# Fitting a minibinder to a helical surface of mixed charge

This site asks a binder to cover nonpolar side chains while accommodating the charges around them. The target is a bAvd-like domain-containing protein from the Patescibacteria group, possibly a single domain of it.

Target sequence: MEKEKPNKDSFQETPIIYHLSMLYENARQAIRSFPKHERYSLGEKIERLILESIELAVSANIATKYERENYLIRLGAKIDVLKIIFRLALGAKFIEFSKYLGTEKQLLELGKMTGGWLRFCRAHS

Starting minibinder, 88 residues: QIKELIKETKELLREVRKEIKKNPGVSEKNKRTYKAAVERFKELTKLIAPDPGDEDTERDAEDFLEVLIEGLKELLEELKEERRKNNQ

Modelled complex:
């Protein structure tokens, strides 16, 4: 019995959630190098934003077509905020340059994937 | 413009590599920074290769390269200072 091919619409969602999970893990490692009080302010905001991004990605995956676009727009906005926050952390010397490069590359890839999913959603609504 | 940033990044990576070779006493921190910059630059070029001309991807890549270039210039100055101190 041949297994049916996955639905094209669902195929693009799995990499985003996986990459957000990897970002969460790597961001927690980067936050360890923050000054202690910054871990409880800027660091907590970073962690919260990533977890909220995971929630949005899951919600977009199970949403109706009419709801999915809104979740993807909000996800893209949180990824953009994360790019800004990590750039600020680098400028303040809270994070080493090598760690910043790793997290920023992950955010660039997430932005590309989210934008692609949003364009796909708009083309098929 | 992204082609110019890529070219400048390559040139800076080359200069940093030369400075590391000139000074066997380079700190492990600075060696690690160089290796990370090389790896992330390679990953970036792979990220942008499939969709050349995508404005959002190119804008993000340009922003990344500008930060990378500035960081590499700082690394180069640190390496030259390390070599200068080792010669004194």
């Amino acid at each position: 019995m041949e297994k049916e091919k996955p639905n094209k619409d669902s195929f693009q969602e799995t990499p985003i959630i996986y990459h957000l999970s990897m970002l969460y893990e790597n961001a927690r490692q980067a936050i360890r190098s923050f000054p202690k009080h910054e871990r409880y302010s800027l660091g907590e905001k970073i962690e919260r934003l990533i977890l909220e991004s995971i929630e949005l990605a899951v919600s977009a995956n199970i949403a109706t077509k009419y709801e999915r676009e809104n979740y993807l727009i909000r996800l893209g906005a949180k990824i953009d905020v994360l790019k800004i926050i990590f750039r600020l952390a680098l400028g303040a010397k809270f994070i080493e340059f090598s760690k910043y490069l790793g997290t920023e590359k992950q955010l660039l890839e997430l932005g590309k994937m989210t934008g692609g999913w949003l364009r796909f959603c708009r083309a098929h609504s | 413009q992204i082609k110019e940033l890529i070219k400048e990044t390559k040139e800076l990576l080359r200069e940093v590599r030369k400075e590391i070779k000139k000074n066997p006493g380079v700190s492990e921190k600075n060696k690690r920074t160089y290796k990370a910059a090389v790896e992330r630059f390679k990953e970036l070029t792979k990220l942008i290769a499939p969709d050349p001309g995508d404005e959002d991807t190119e804008r993000d890549a340009e922003d990344f390269l500008e930060v990378l270039i500035e960081g590499l210039k700082e690394l180069l100055e640190e390496l030259k200072e390390e070599r200068r101190k080792n010669n004194q």

The binder's second and third helices face a strip of target F97, L101 and L108, bordered by lysines, arginines and acidic residues. Every structure here, and every gain, loss or tie in binding, is a computational estimate rather than a measurement. Each variant makes one replacement in the baseline, the best binder so far.

## G to I at position 71

Carrying G to I at position 71, the binder is predicted to be much weaker than the baseline. This helix 3 glycine only grazes target F97. Isoleucine meets target L88 instead, in a different binding pose, suggesting that the original arrangement has no room for it.

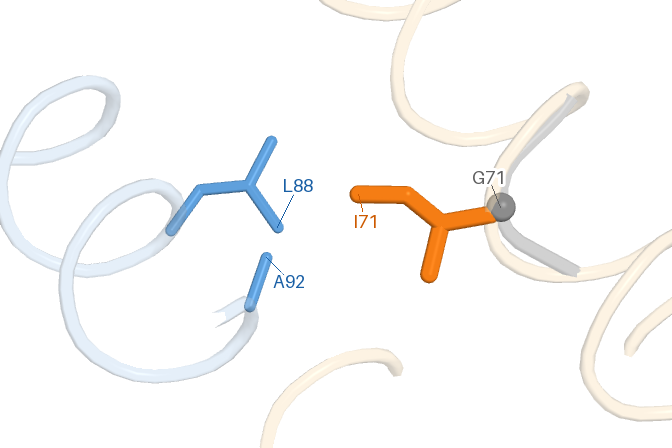
G to I at position 71 near target L88 and A92, with the old binder overlaid on the new pose: old side chain gray, new one orange, target residues blue. Each close-up shows one of several predicted models, with close polar atoms joined by dashes; the text counts only contacts that most of the models share.

## E to A at position 43

The short version for E to A at position 43: no change expected. The helix 2 glutamate rests against target K105, while alanine has no steady partner. Binder D51 loses its salt bridge to target K112, but binder E39 forms one with target K105, perhaps compensating.

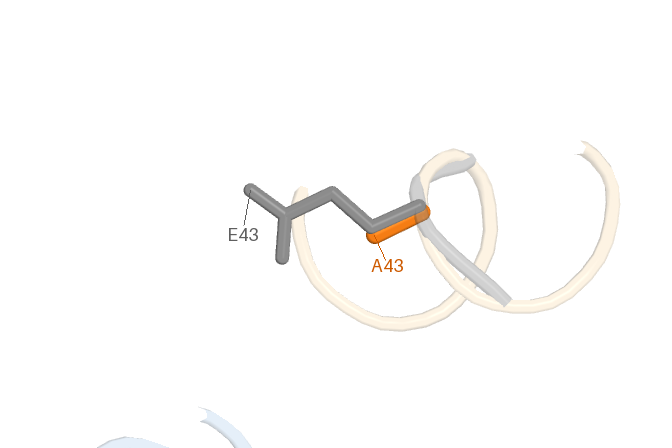
E to A at position 43, with the old binder overlaid and no target residue close enough to draw.

## T to F at position 33

If T to F at position 33 were made, binding would be expected to suffer. Both side chains reach target F97 from helix 2, but the pose shifts, separating binder F64 from target L108 and binder L68 from target F97. The ring seems too bulky here.

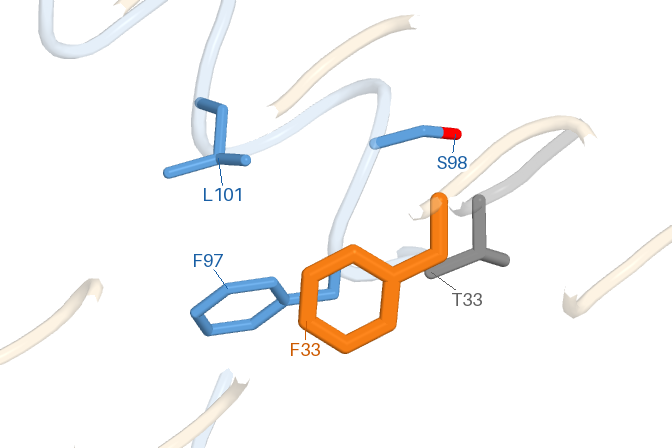
T to F at position 33, with target F97, S98 and L101.

## R to D at position 32

Modeling suggests that the binder retains its affinity upon R to D at position 32. Aspartate gives up the arginine's salt bridge from helix 2 to target E96. That pair may contribute little because water competes well for charges at an interface's edge.

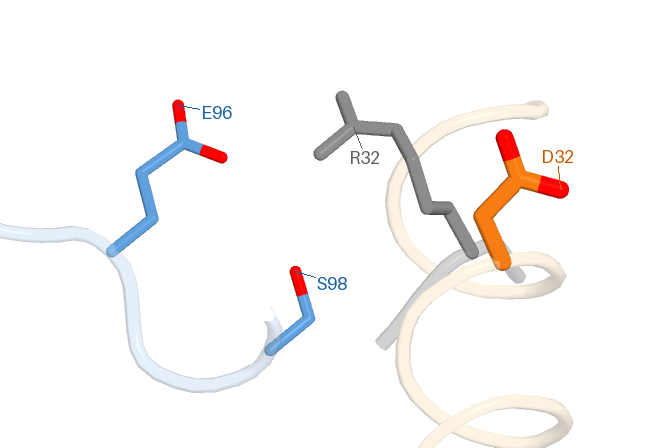
R to D at position 32, with target E96 and S98.

## L to M at position 68

The variant with L to M at position 68 is predicted to bind better. Leucine on helix 3 touches target F97 and L101, whereas methionine keeps only L101. Its flexible, unbranched chain may fit more comfortably, though the contacts alone do not explain the gain. M68 joins the baseline.

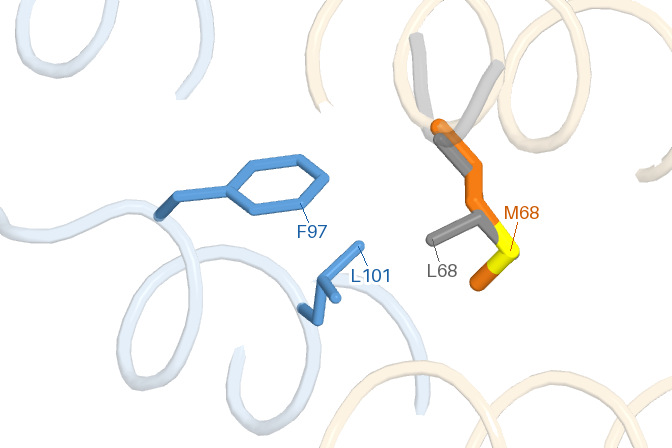
L to M at position 68, with target F97 and L101.

## R to L at position 40

With R to L at position 40, the binder is computed to be far weaker. Arginine stretches from helix 2 across target L101 and K105; leucine meets E104 and K105. Binder L47 also loses its packing against target L108 and K112, and binder D51 its bridge to K112. Arginine's reach may help seat the whole helix.

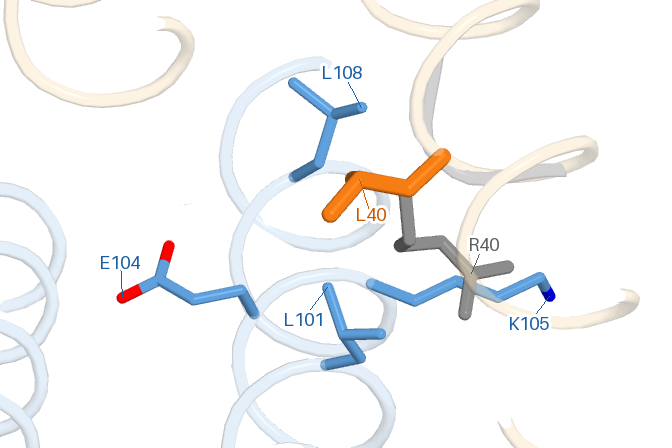
R to L at position 40, old binder overlaid, with target L101, E104, K105 and L108.

## A to K at position 36

The short version for A to K at position 36: worse predicted binding. Both residues lie against target S98 from helix 2. Lysine finds no new partner, and its length and charge may be awkward in a space that suits a methyl group.

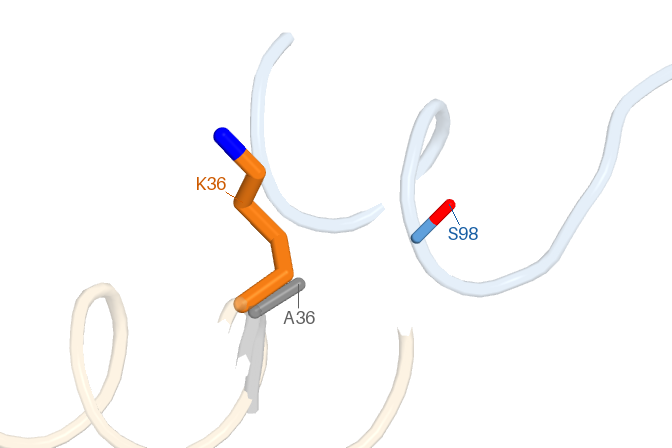
A to K at position 36, with target S98.

## G to A at position 71

If G to A at position 71 were made, binding would be expected to weaken greatly. Alanine presses on target F97, which glycine only brushes, and binder M68 now touches that ring too. The added contact does not help, implying that even a methyl group crowds this spot.

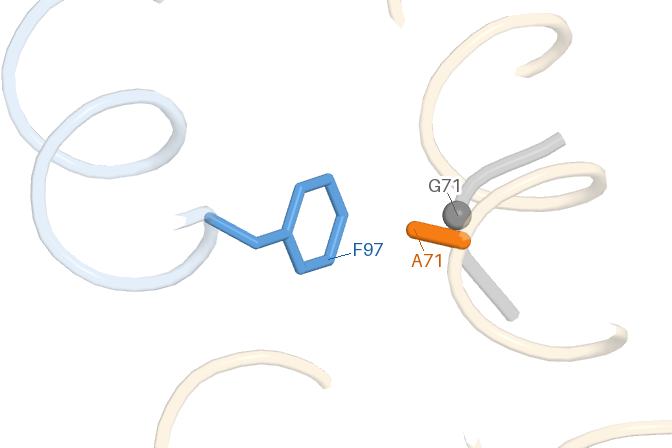
G to A at position 71, with target F97.

## G to D at position 71

Modeling suggests a large loss of affinity upon G to D at position 71. No reliable pose emerges, so aspartate's contacts are unknown. Burying a charge beside target F97 could be costly, but the simplest reading of all the replacements here is that any side chain gets in the way.

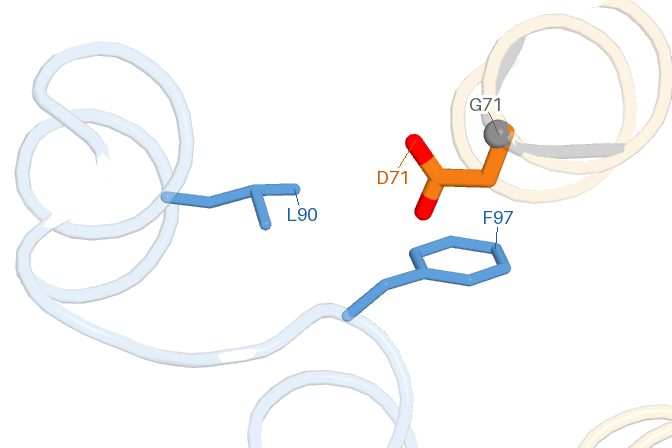
G to D at position 71, laid onto the earlier pose, with target L90 and F97.

## L to V at position 47

The variant with L to V at position 47 is predicted to bind much worse. This helix 2 leucine nestles among target L108, E109 and K112, with a backbone hydrogen bond to K112. Valine scarcely reaches K112, while binder R40 leaves target L101 and binder F64 leaves target L108. The shorter, beta-branched side chain apparently loosens the wider interface.

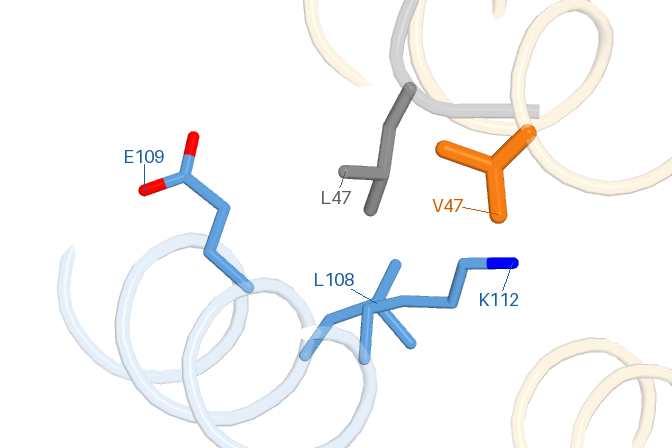
L to V at position 47, with target L108, E109 and K112.

## L to N at position 72

Carrying L to N at position 72, the binder is expected to be no different in strength. From helix 3, leucine skims target F97 and asparagine settles against it. Binder D54 and T57 gain contact with target R119 and K112, respectively, while binder D51 loses its bridge to K112. These shifts may offset one another.

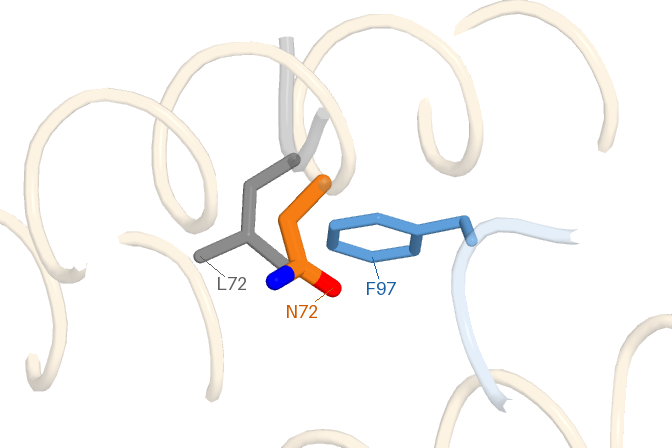
L to N at position 72, with target F97.

## D to Q at position 54

The short version for D to Q at position 54: binding is predicted to weaken. Either loop residue makes only glancing contact with target R119. Charges attract without tight packing, so neutral glutamine may forfeit a useful pull toward that arginine.

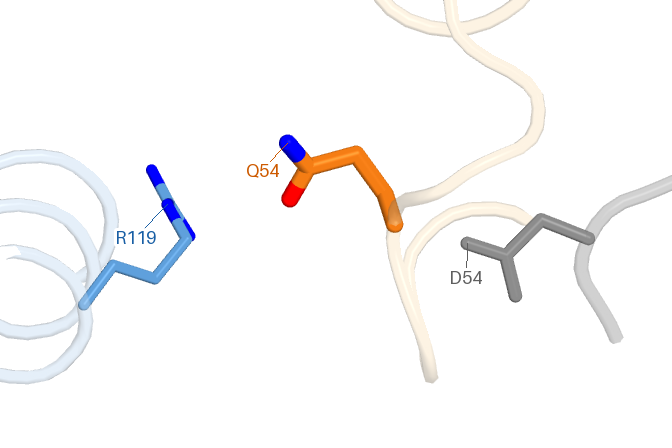
D to Q at position 54, old binder overlaid, with target R119.

## L to I at position 47

If L to I at position 47 were made, the expected result would be impaired binding. Isoleucine keeps the backbone hydrogen bond to target K112 but packs against K105 and E109, missing leucine's partner L108. It fares less poorly than valine, yet both results suggest that branching next to the backbone fits badly.

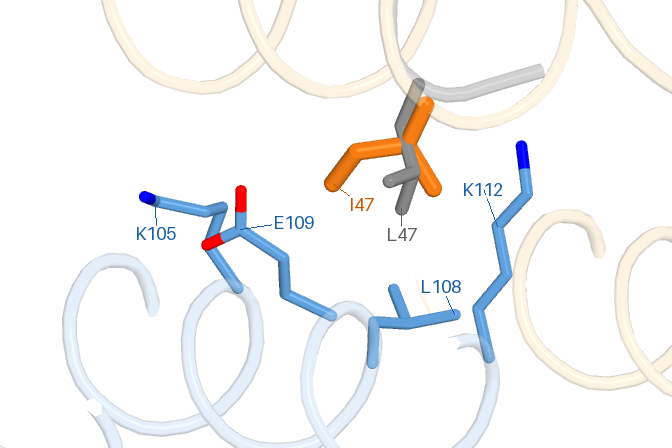
L to I at position 47, with target K105, L108, E109 and K112.

## D to K at position 56

Modeling suggests that the binder gains a great deal of affinity upon D to K at position 56. The helix 3 aspartate has no lasting target contact. Lysine forms a salt bridge with target D80, and binder T57 comes to rest on target K112. The new pairing plausibly outweighs the like charges now close together: binder K56 with target K83, and binder D60 with target D80. K56 joins M68 in the baseline.

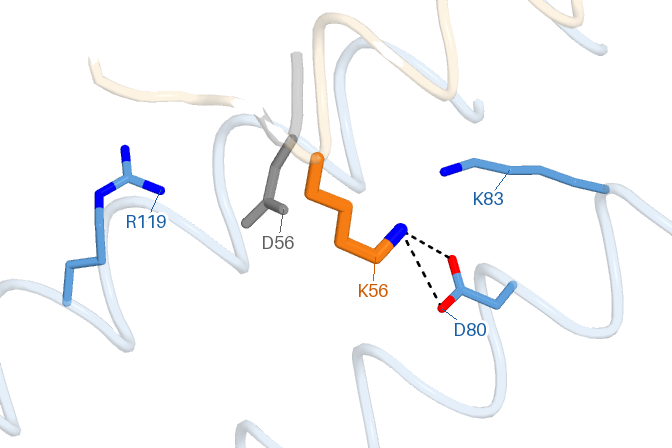
D to K at position 56, with target D80, K83 and R119.

## V to I at position 67

The variant with V to I at position 67 is predicted to bind about equally well. Both helix 3 residues lie against target R87 and Y100, and binder F64 now also touches Y100. There seems to be room for the extra carbon but little reward.

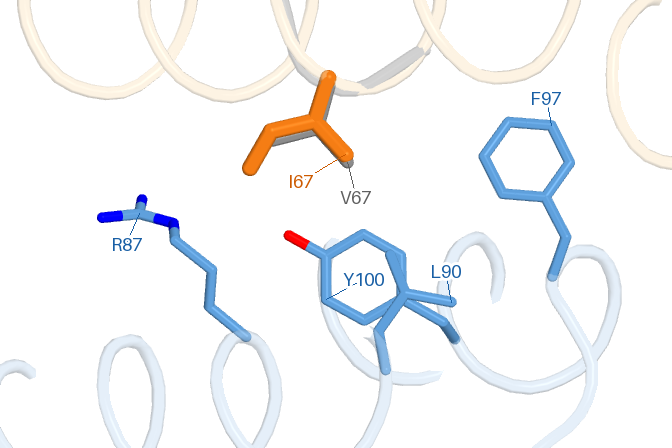
V to I at position 67, with target R87, L90, F97 and Y100.

## L to F at position 75

With L to F at position 75, the binder is computed to be about as strong as the baseline. Neither helix 3 residue steadily touches the target. Elsewhere, binder K29 pairs with target E96 and binder F64 and L72 gain packing, while binder T33 and A36 lose theirs, apparently an even trade.

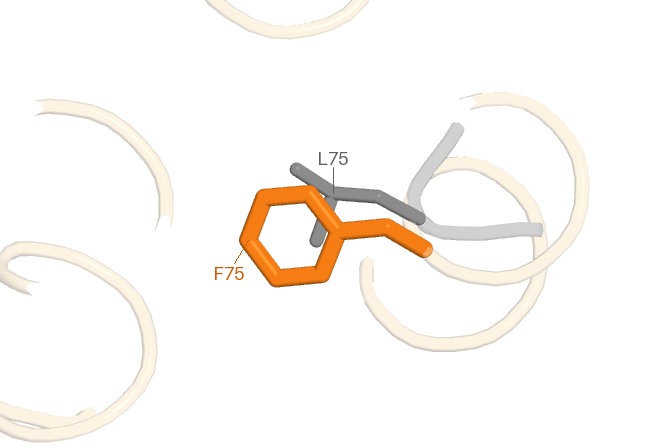
L to F at position 75, with no target residue close enough to draw.

## The resulting design

The best design combines L to M at position 68 with D to K at position 56. It is predicted to bind far better than the starting binder, through a confidently modeled interface.

Final sequence: QIKELIKETKELLREVRKEIKKNPGVSEKNKRTYKAAVERFKELTKLIAPDPGDEKTERDAEDFLEVMIEGLKELLEELKEERRKNNQ

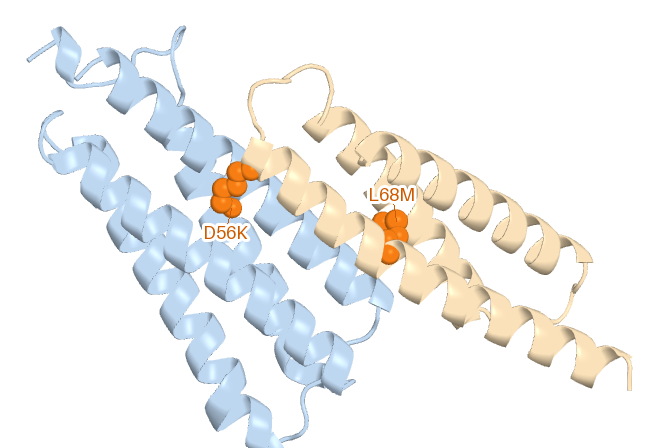
The whole final complex, target pale blue and binder pale orange, with side chains that differ from the start as orange spheres.

## What the target wants from a binder

The predictions favor a closely fitted core. On helix 2, leucine at 47 covers target L108, E109 and K112, and the long arginine at 40 spans target L101 to K105. On helix 3, methionine at 68 meets target L101, and valine or isoleucine at 67 meets target R87 and Y100. Binder F64 lies across target L101, E104 and L108, though no variant tests it.

Around that core, they favor complementary charges: lysine at 56 for target D80 and aspartate at 54 for target R119, a salt bridge in the final model. Binder D60, also untested, pairs with target K83. Positions 32, 43, 72 and 75 tolerate the replacements tried.

Near target F97 and S98, the predictions favor staying small, with glycine at 71, threonine at 33 and alanine at 36. They argue against added bulk at those positions, beta-branched residues at 47 and trading the arginine at 40 for leucine.